# Mutating an antibody against an archaeal ArsR family regulator

The target, an archaeal ArsR family transcriptional regulator or possibly one domain of it: MPDEFDFKNYKSLEEFSESLEGSKYFHGLYLRAVNHPIRREILHIVNEREKILKDEIYQVLNDKNVVSDLSVLDYNLDFLEKSLCIEKIDNTSKIYYKITQLGKVVEYLK

The starting antibody Fv, with heavy (HC) and light (LC) variable domains: VH: QVQLVQSGAEVKKPGSSVKVSCKASGGFGFLDAISWVRQAPGQGLEWMGRIIPQIDFTNYAQKFQGRVTITADKSTSTAYMELSSLRSEDTAVYYCARSNLGKKASSTGFDYWGQGTLVTVSS VL: DIQMTQSPSSVSASVGDRVTITCRASQGDSDSLAWYQQTPGKAPKLLIYAVSTLQSGVPSRFSGSGSGTDFTLTISSLQPEDFATYYCQQTYSLLLTFGPGTKVDIK

The two are predicted to dock like this:
């Protein structure tokens, strides 16, 4: 599980991300993100599309026997989002994901 | 506040190599990327490649693959671009530029630029 | 590689005019586009990123919009200092690409 960092002492996530403390925090998350085969497979699936439904991600992974439990998918999506590798788009009826530049870097390093 | 300071102009002969430096006065943040962009006289901007120093990641535009090498020295916060097998069409101003991949938005632009380094290739 | 086009290649306009520059990407995600201004002899300057987000210190007469793979930079009231070449840049791919540029001349 990615740890939530308490950054109440910062005005914004941007201020935190530019600080030494923020840099060390995101570096740790990045290292953990790149060391997991399920997360790399999720990144591959998301990278193939401009944006993709969460339900479609699940179906592709389940068809490949990579993930059988939705909670495993949820954990790994949350981790990728907190490590800045994907961005969640939560419309009122549907949840989508798209890959970030950092996510593309991780996918390239395969 | 980041400032990018590049090495001075160079005059080179065809077939040689050039190495341009770019010092980031504020240092390299975790997800800072240093890109190299060139501009031939009267022409547009041409992205050559980038490095993300903290994770030692590089990638290059296909046009320059095999001729360009981008490196960084984290201890001096300096990025380098080396272009080999120079030809007259490599005469250009070479810029370094920073982006940060850690911003919340899924895309970021080049918010800081070096002053440019003129490289002239002539016999 | 993602191909970028810009239109027009050049435009002449008077101070106070509304100027519109368009940019098209062969592929993208509707969010990953930046605009730059370059005056002769100087490095480019970031105006807009993420399609419509104005960079700090950029005058509010500049705005960006876009849908799909078509993007627009608008200068609502052209000023003498806006004489420059404007470039779009897609930031969707790991292989970043610039548009060919649009030169804005002030009459």
């Amino acid at each position: 599980m990615p740890d939530e960092f308490d950054f109440k002492n910062y005005k914004s996530l941007e201020e935190f991300s530019e600080s030494l403390e923020g840099s060390k925090y995101f570096h740790g998350l990045y290292l953990r993100a790149v060391n997991h085969p399920i997360r790399r497979e999720i990144l591959h699936i998301v990278n193939e599309r401009e944006k993709i439904l969460k339900d479609e991600i699940y179906q592709v992974l389940n068809d490949k026997n990579v993930v059988s439990d939705l909670s495993v998918l949820d954990y790994n999506l949350d981790f990728l989002e907190k490590s800045l590798c994907i961005e969640k788009i939560d419309n009122t009826s549907k949840i989508y994901y798209k890959i970030t530049q950092l996510g593309k870097v991780v996918e390239y390093l395969k | 506040q980041v400032q990018l300071v590049q090495s001075g102009a160079e005059v080179k002969k065809p077939g040689s190599s050039v190495k341009v430096s770019c010092k980031a006065s504020g240092g390299f943040g975790f997800l800072d990327a240093i890109s190299w962009v060139r501009q031939a006289p009267g022409q547009g901007l041409e992205w050559m490649g980038r490095i993300i120093p903290q994770i030692d990641f590089t990638n290059y535009a296909q046009k320059f693959q095999g001729r360009v090498t981008i490196t960084a020295d984290k201890s001096t916060s300096t990025a380098y671009m080396e272009l080999s097998s120079l030809r007259s069409e490599d005469t250009a101003v070479y810029y370094c530029a920073r982006s940060n991949l850690g911003k919340k938005a899924s895309s970021t632009g080049f918010d800081y630029w070096g002053q440019g380094t003129l490289v002239t290739v002539s016999s | 590689d993602i191909q970028m086009t810009q239109s027009p290649s050049s435009v002449s306009a008077s101070v106070g005019d509304r100027v519109t520059i368009t940019c098209r990407a062969s592929q993208g995600d509707s969010d990953s586009l930046a605009w730059y201004q370059q005056t002769p002899g100087k490095a480019p300057k970031l105006l807009i990123y993420a399609v419509s987000t104005l960079q700090s210190g950029v005058p509010s007469r500049f705005s960006g919009s876009g849908s799909g793979t078509d993007f627009t930079l608008t200068i609502s009231s052209l000023q003498p200092e806006d004489f420059a070449t404007y470039y779009c840049q897609q930031t969707y791919s790991l292989l970043l690409t610039f548009g060919p540029g649009t030169k804005v001349d002030i009459k």

Antibody residues are marked HC or LC, and unmarked residues belong to the target. Numbering runs sequentially along each chain rather than following an antibody scheme. All structures and outcomes here are computational predictions, untested by experiment.

The site is largely helical, with a strand contributing Lys98. At the start, HC Phe30 lies against Ser23, Phe26, His27 and Tyr30, while HC Phe57 and LC Leu94 share Val105 and Tyr108. HC Arg50 and the backbone of LC residues 91–93 hydrogen-bond to Gln101, and LC Asp29 and LC Asp31 form salt bridges with Lys98.

Each mutant is made from, and compared with, the parent sequence, meaning the best design so far.

## 1. HC p.Phe30Asn + LC p.Leu94Phe

What follows when CDR-H1 gives up an aromatic ring and CDR-L3 acquires one?

Prediction: The mutant ranks lower, so the parent sequence stays. HC Asn30 hydrogen-bonds to Ser23 and the Ser17 backbone but misses His27 and Tyr30, which the ring reached. LC Phe94 meets Lys104, Val105 and Tyr108, as leucine did. Lost aromatic packing is a plausible cause, though the mutations are not tested separately.

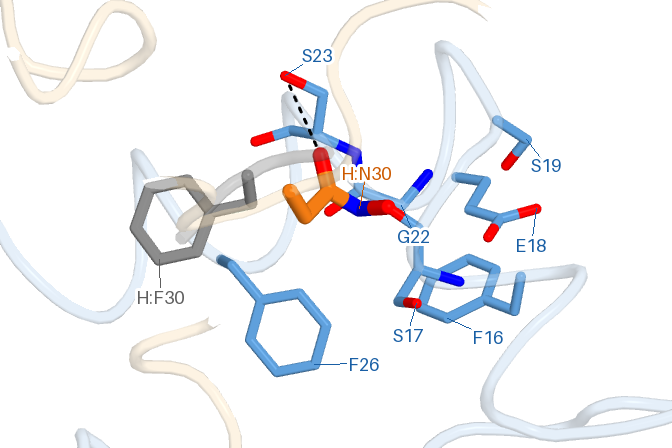
HC p.Phe30Asn near Ser17, Ser23 and Phe26, with the old binder laid onto the new pose, the old side chain gray, the new one orange and target residues blue. These views use one predicted model apiece and draw its polar contacts as dashes; the text counts only contacts that most of the models share.

## 2. HC p.Lys104Ser

Does it matter if this CDR-H3 lysine becomes small and neutral?

Prediction: The two designs are about level, and the mutation is not kept. Neither side chain holds a steady contact with the target, which probably explains the indifference. A new hydrogen bond from HC Ser106 to Glu87 brings no evident benefit.

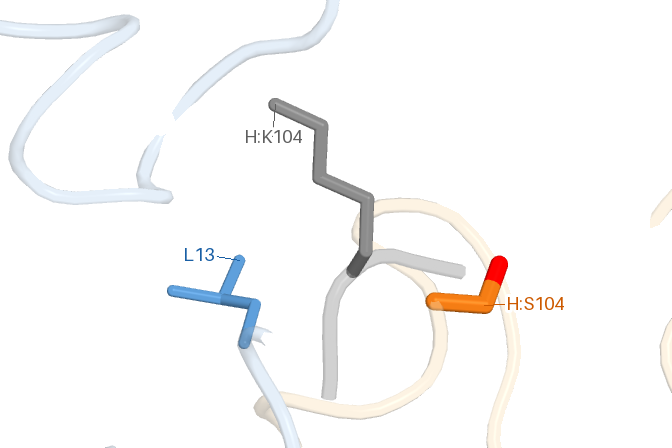
HC p.Lys104Ser, shown with target Leu13.

## 3. HC p.Phe57Leu + LC p.Leu94Phe

How does the design fare if CDR-H2 and CDR-L3 exchange a phenylalanine and a leucine?

Prediction: This is a predicted loss. HC Leu57 keeps Val105 and Leu109 but loses Tyr108, while LC Phe94 retains leucine's partners. The pose shifts, and HC Phe30 leaves Ser23 and His27 for Ser17 and Leu84. The two hydrophobic shapes seem not to be interchangeable, although either mutation could be responsible.

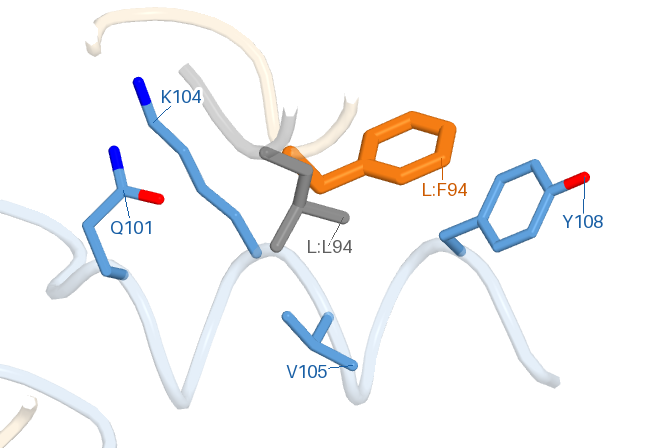
LC p.Leu94Phe beside Gln101, Lys104, Val105 and Tyr108.

## 4. HC p.Gln54Phe

What does a ring do in place of this CDR-H2 amide?

Prediction: The mutant is superior by the score and becomes the parent sequence. Phenylalanine, like glutamine, only grazes His27, so its own contacts do not explain the result. HC Leu31 newly meets Ser17 and Leu84, suggesting an indirect effect on how the neighbouring loop sits.

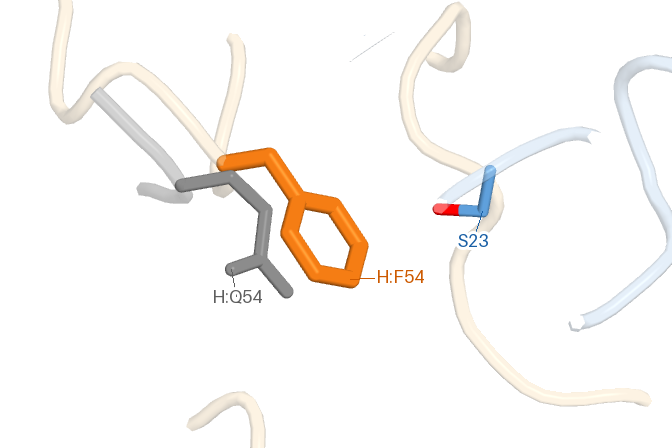
HC p.Gln54Phe, shown with target Ser23.

## 5. HC p.Asn100Gln + HC p.Leu101Pro

How does CDR-H3 respond to a longer amide followed by a proline?

Prediction: It ranks below the parent sequence and is dropped. HC Gln100 loses asparagine's faint contact with Ser17 and Glu18. HC Pro101 makes backbone hydrogen bonds with Gln101 and Leu102 and rests on Gln101, but gives up leucine's packing against Leu102. The LC Asp29 salt bridge to Lys98 also disappears. The new bonds may be poor compensation for that hydrophobic contact.

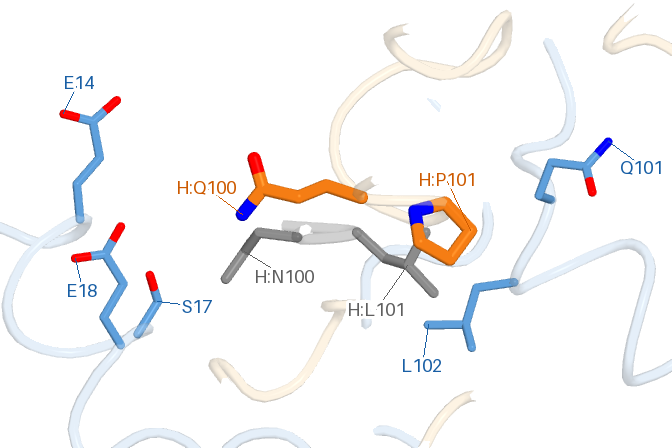
HC p.Asn100Gln + HC p.Leu101Pro near Ser17, Glu18, Gln101 and Leu102.

## 6. HC p.Phe30Arg + HC p.Leu31Phe

What if CDR-H1 carries its ring one position later, with arginine in the vacated place?

Prediction: The result is inferior by the score. HC Arg30 touches only Ser23, losing the backbone hydrogen bond and the contacts with Phe26, His27 and Tyr30. HC Phe31 keeps Leu84 and trades Ser17 and Phe26 for Leu102. LC Asp29 again releases Lys98. Together with mutant 1, this suggests that the target's aromatic patch prefers a ring at HC 30, though both mutants carry another change.

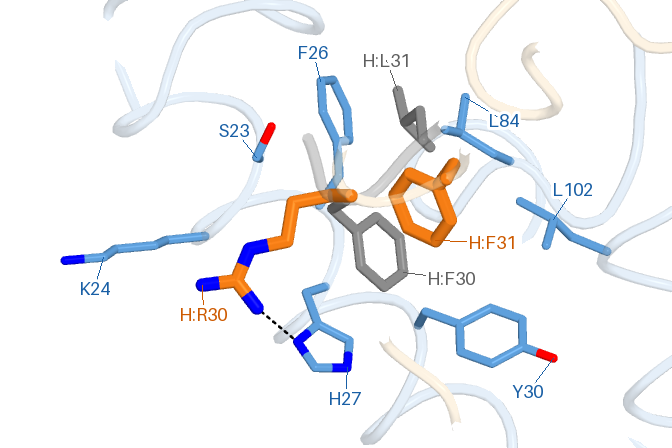
HC p.Phe30Arg + HC p.Leu31Phe among Ser23, Phe26, His27, Tyr30, Leu84 and Leu102.

## 7. LC p.Asp31Ser

What is the effect of removing this negative charge from CDR-L1?

Prediction: A predicted loss leaves the parent sequence in place. The salt bridge to Lys98 becomes a neutral hydrogen bond. HC Ser106 picks up contacts with Lys98 and Glu87, but these do not make up the difference. Since the mutation stands alone, it is reasonable to infer that Lys98 favors an acidic partner here.

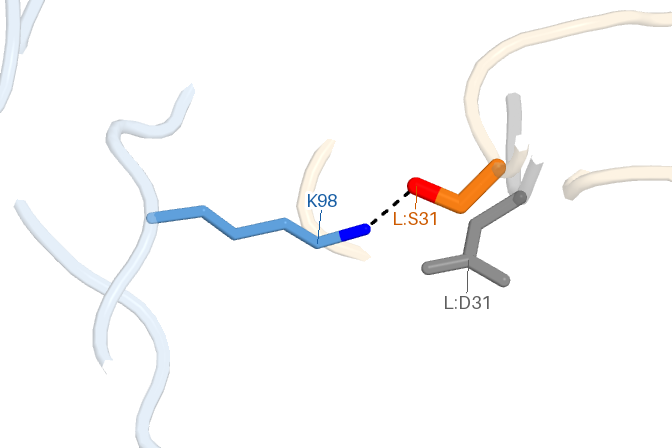
LC p.Asp31Ser beside Lys98.

## 8. HC p.Leu31Ala + LC p.Leu94Met

Where does the design rank with a shorter side chain in CDR-H1 and a more flexible one in CDR-L3?

Prediction: It ranks higher, and both mutations are carried forward. HC Ala31 gives up Ser17, Phe26 and Leu84 and just brushes Leu102. However, HC Phe30 now reaches Leu84 and Leu102, and HC Ile52 also meets Leu102, so the smaller residue may let its neighbours settle closer. LC Met94 keeps leucine's partners, and its share of the credit is unknown. The LC Asp29 salt bridge is lost here too, so it appears dispensable.

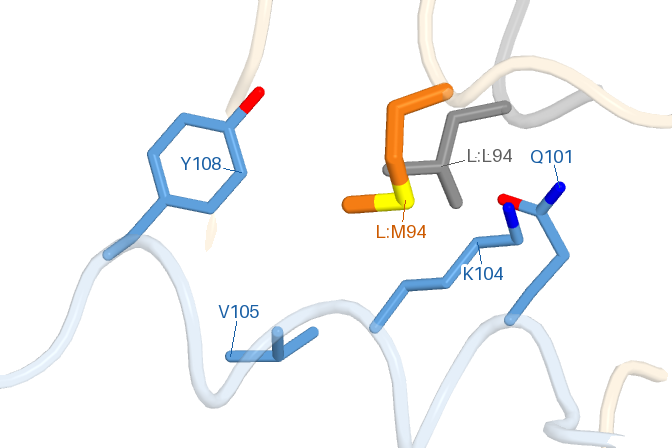
LC p.Leu94Met beside Gln101, Lys104, Val105 and Tyr108.

## 9. HC p.Ile55Tyr + HC p.Ser106Trp

What comes of adding large aromatic residues to both CDR-H2 and CDR-H3?

Prediction: The predicted loss is large. HC Tyr55 adds Leu102 to isoleucine's contacts with Tyr30 and Val105, and HC Trp106 lies against Lys98, which serine only skimmed. Meanwhile HC Ile52 loses Leu102, HC Phe54 loses His27 and HC Lys104 loses Glu87. One or both rings may be crowding their neighbours out of position.

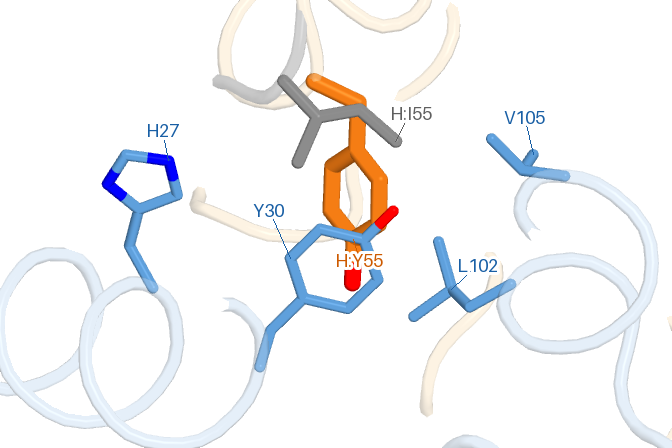
HC p.Ile55Tyr among His27, Tyr30, Leu102 and Val105.

## 10. HC p.Leu101Lys

How does a positive charge compare with leucine at this CDR-H3 position?

Prediction: Lysine is inferior by the score and is not kept. It forms salt bridges with Glu14 and Glu18 but abandons Gln101 and Leu102. The backbone hydrogen bonds from LC Thr91 and LC Tyr92 to Gln101 also vanish. As with proline in mutant 5, new polar bonds seem worth less than leucine's packing against Leu102.

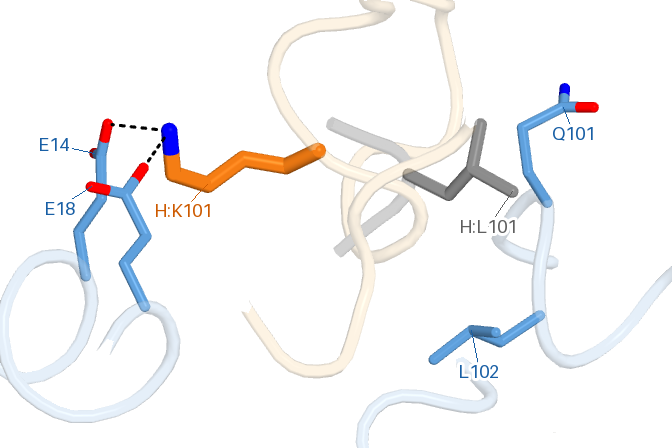
HC p.Leu101Lys with Glu14, Glu18, Gln101 and Leu102.

## 11. HC p.Phe57Tyr

Does a hydroxyl on this CDR-H2 ring make a difference?

Prediction: The ranking is essentially unchanged, and phenylalanine stays. Both rings lie against Val105 and Tyr108, and the hydroxyl gains no hydrogen bond to the target. The shared aromatic surface is probably what counts.

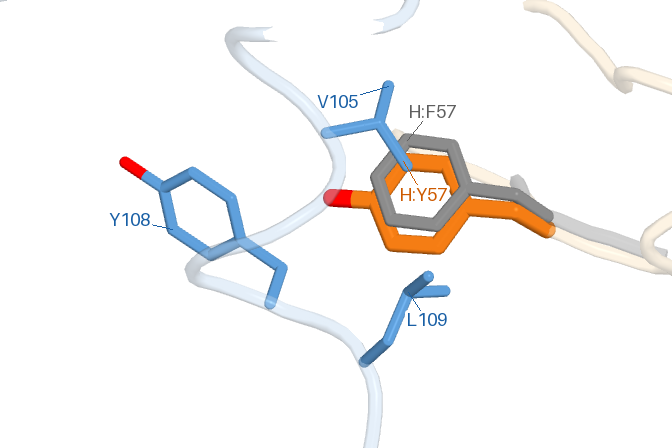
HC p.Phe57Tyr beside Val105, Tyr108 and Leu109.

## 12. LC p.Ser30Arg

What happens when a long, basic side chain enters CDR-L1?

Prediction: The mutant ranks far lower. Like serine, arginine makes only glancing contact with Glu50, and no salt bridge forms. Elsewhere, HC Phe54 loses His27, HC Leu101 loses Leu102 and LC Ser93 loses its backbone bond to Gln101. The local contacts do not explain so large a drop, which may reflect this wider loosening.

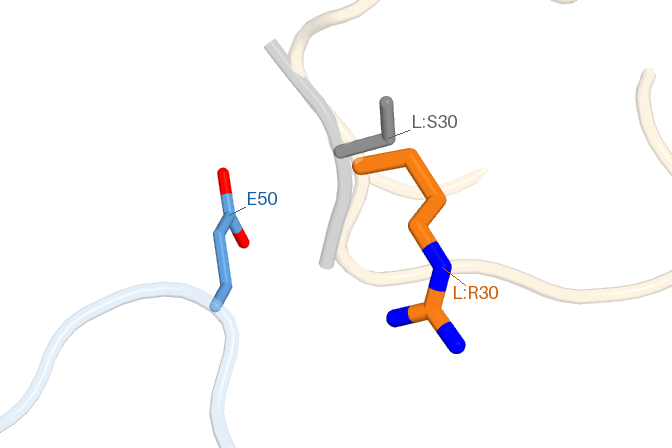
LC p.Ser30Arg near Glu50.

## 13. HC p.Gly102Gln + LC p.Ser30Gly

What is the net result of giving CDR-H3 a side chain and taking one from CDR-L1?

Prediction: There is no clear gain or loss, so neither mutation is kept. HC Gln102 hydrogen-bonds to Ser17 and rests against Leu84, where glycine made only slight contact. LC Gly30 has no steady partner, and LC Asp29 no longer sits near the like-charged Glu50. These changes look helpful, but their effects may be small or may be offset by glycine's flexibility.

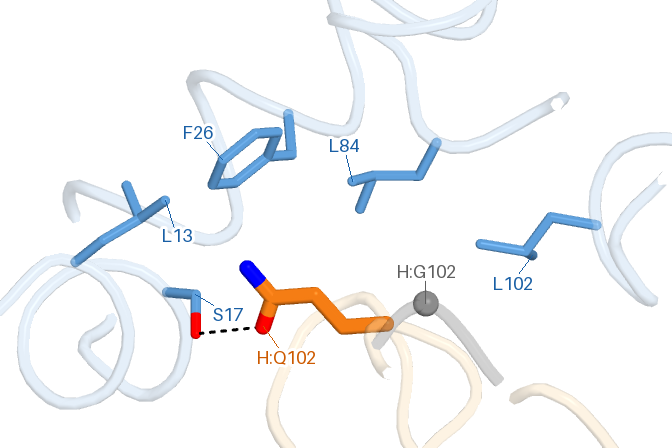
HC p.Gly102Gln with Ser17, Phe26, Leu84 and Leu102.

## 14. HC p.Asp32Asn + HC p.Ile55Leu + HC p.Lys104Leu + LC p.Met94Leu

How do two charge removals combine with two hydrophobic swaps?

Prediction: Together they give a predicted gain and form the new parent sequence. HC 32, in CDR-H1, has no steady contact before or after. HC Leu55 keeps Tyr30 and LC Leu94 keeps Lys104 and Tyr108, but both lose Val105. HC Leu104 retains lysine's contact with Glu87 and adds Thr100.

Elsewhere, HC Arg98 forms a salt bridge with Glu18 and CDR-L1 gains hydrogen bonds to Glu50, while HC Phe30 and HC Ile52 leave Leu102. Neutralizing HC Asp32 might ease the approach to Glu18, but no single mutation can be credited.

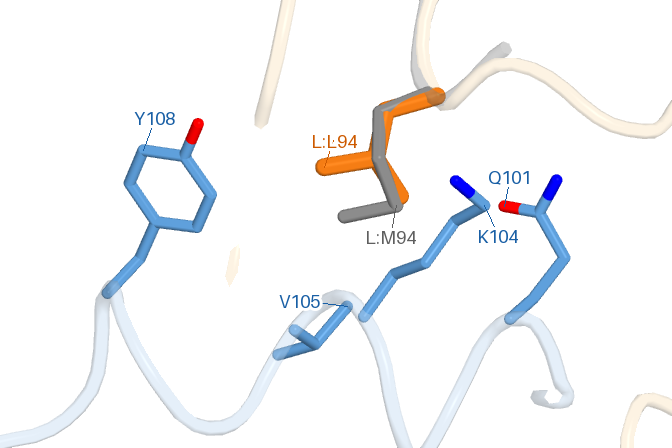
LC p.Met94Leu beside Gln101, Lys104, Val105 and Tyr108.

## 15. HC p.Phe54Trp + LC p.Tyr49Glu

What do a larger CDR-H2 ring and an acidic framework residue do together?

Prediction: This mutant ranks above the parent sequence and replaces it. By now HC Phe54 lies against Ser23 and His27. Tryptophan extends that contact to Leu20 and Lys24 and adds a backbone hydrogen bond with His27. LC 49 has no steady target contact in either form, and CDR-L1 loses hydrogen bonds to Glu50 and Lys98. The indole's broader cover of the helix is the likelier cause, though it is not isolated.

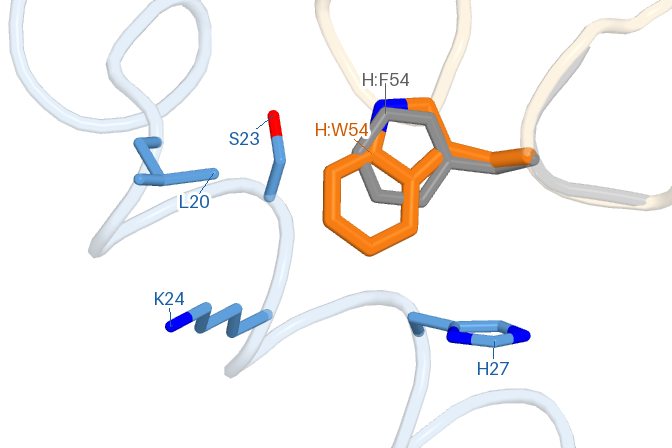
HC p.Phe54Trp against Leu20, Ser23, Lys24 and His27.

## The final design and what the target favors

Mutant 15 is the best overall, ranking far above the start with a confidently predicted interface. It carries HC p.Leu31Ala + HC p.Asp32Asn + HC p.Gln54Trp + HC p.Ile55Leu + HC p.Lys104Leu + LC p.Tyr49Glu, with LC 94 back at leucine.

Its sequence: VH: QVQLVQSGAEVKKPGSSVKVSCKASGGFGFANAISWVRQAPGQGLEWMGRIIPWLDFTNYAQKFQGRVTITADKSTSTAYMELSSLRSEDTAVYYCARSNLGKLASSTGFDYWGQGTLVTVSS VL: DIQMTQSPSSVSASVGDRVTITCRASQGDSDSLAWYQQTPGKAPKLLIEAVSTLQSGVPSRFSGSGSGTDFTLTISSLQPEDFATYYCQQTYSLLLTFGPGTKVDIK

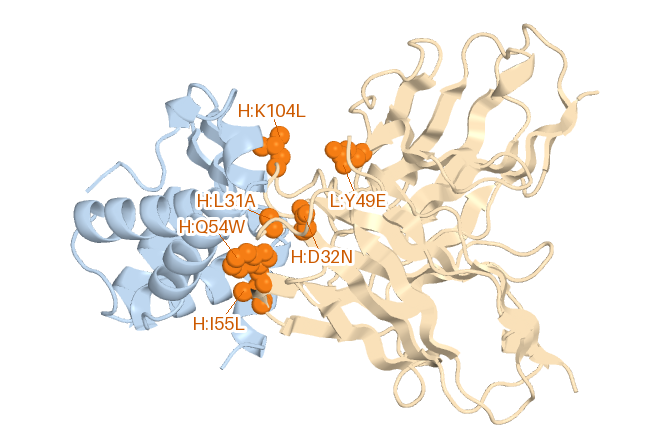
The whole final complex, with the target pale blue, the binder pale orange and side chains that differ from the start as orange spheres.

The predictions favor aromatic cover of the helical surface from Leu20 to Tyr30, with phenylalanine at HC 30 and a large ring at HC 54. These work alongside a small residue at HC 31 and an aliphatic one at HC 55. Around Lys104, Val105 and Tyr108, they favor phenylalanine or tyrosine at HC 57 and leucine or methionine at LC 94. Leu102 suits leucine at HC 101.

Among polar contacts, the final model holds Gln101 with HC Arg50 and the backbone of LC 91–93, and Glu18 with HC Arg98 and HC Asn100. The single mutation at LC 31 favors an acid there, although its salt bridge to Lys98 is not a steady feature of the final interface, where HC Ser106 bonds to that lysine.

The predictions argue against lysine at HC 101 and arginine at LC 30. On the weaker evidence of combined mutations, they also discourage polar residues at HC 30, proline at HC 101, phenylalanine at LC 94 and large rings at HC 55 and HC 106 together. Above all, they disfavor trading established hydrophobic packing for a new hydrogen bond or salt bridge.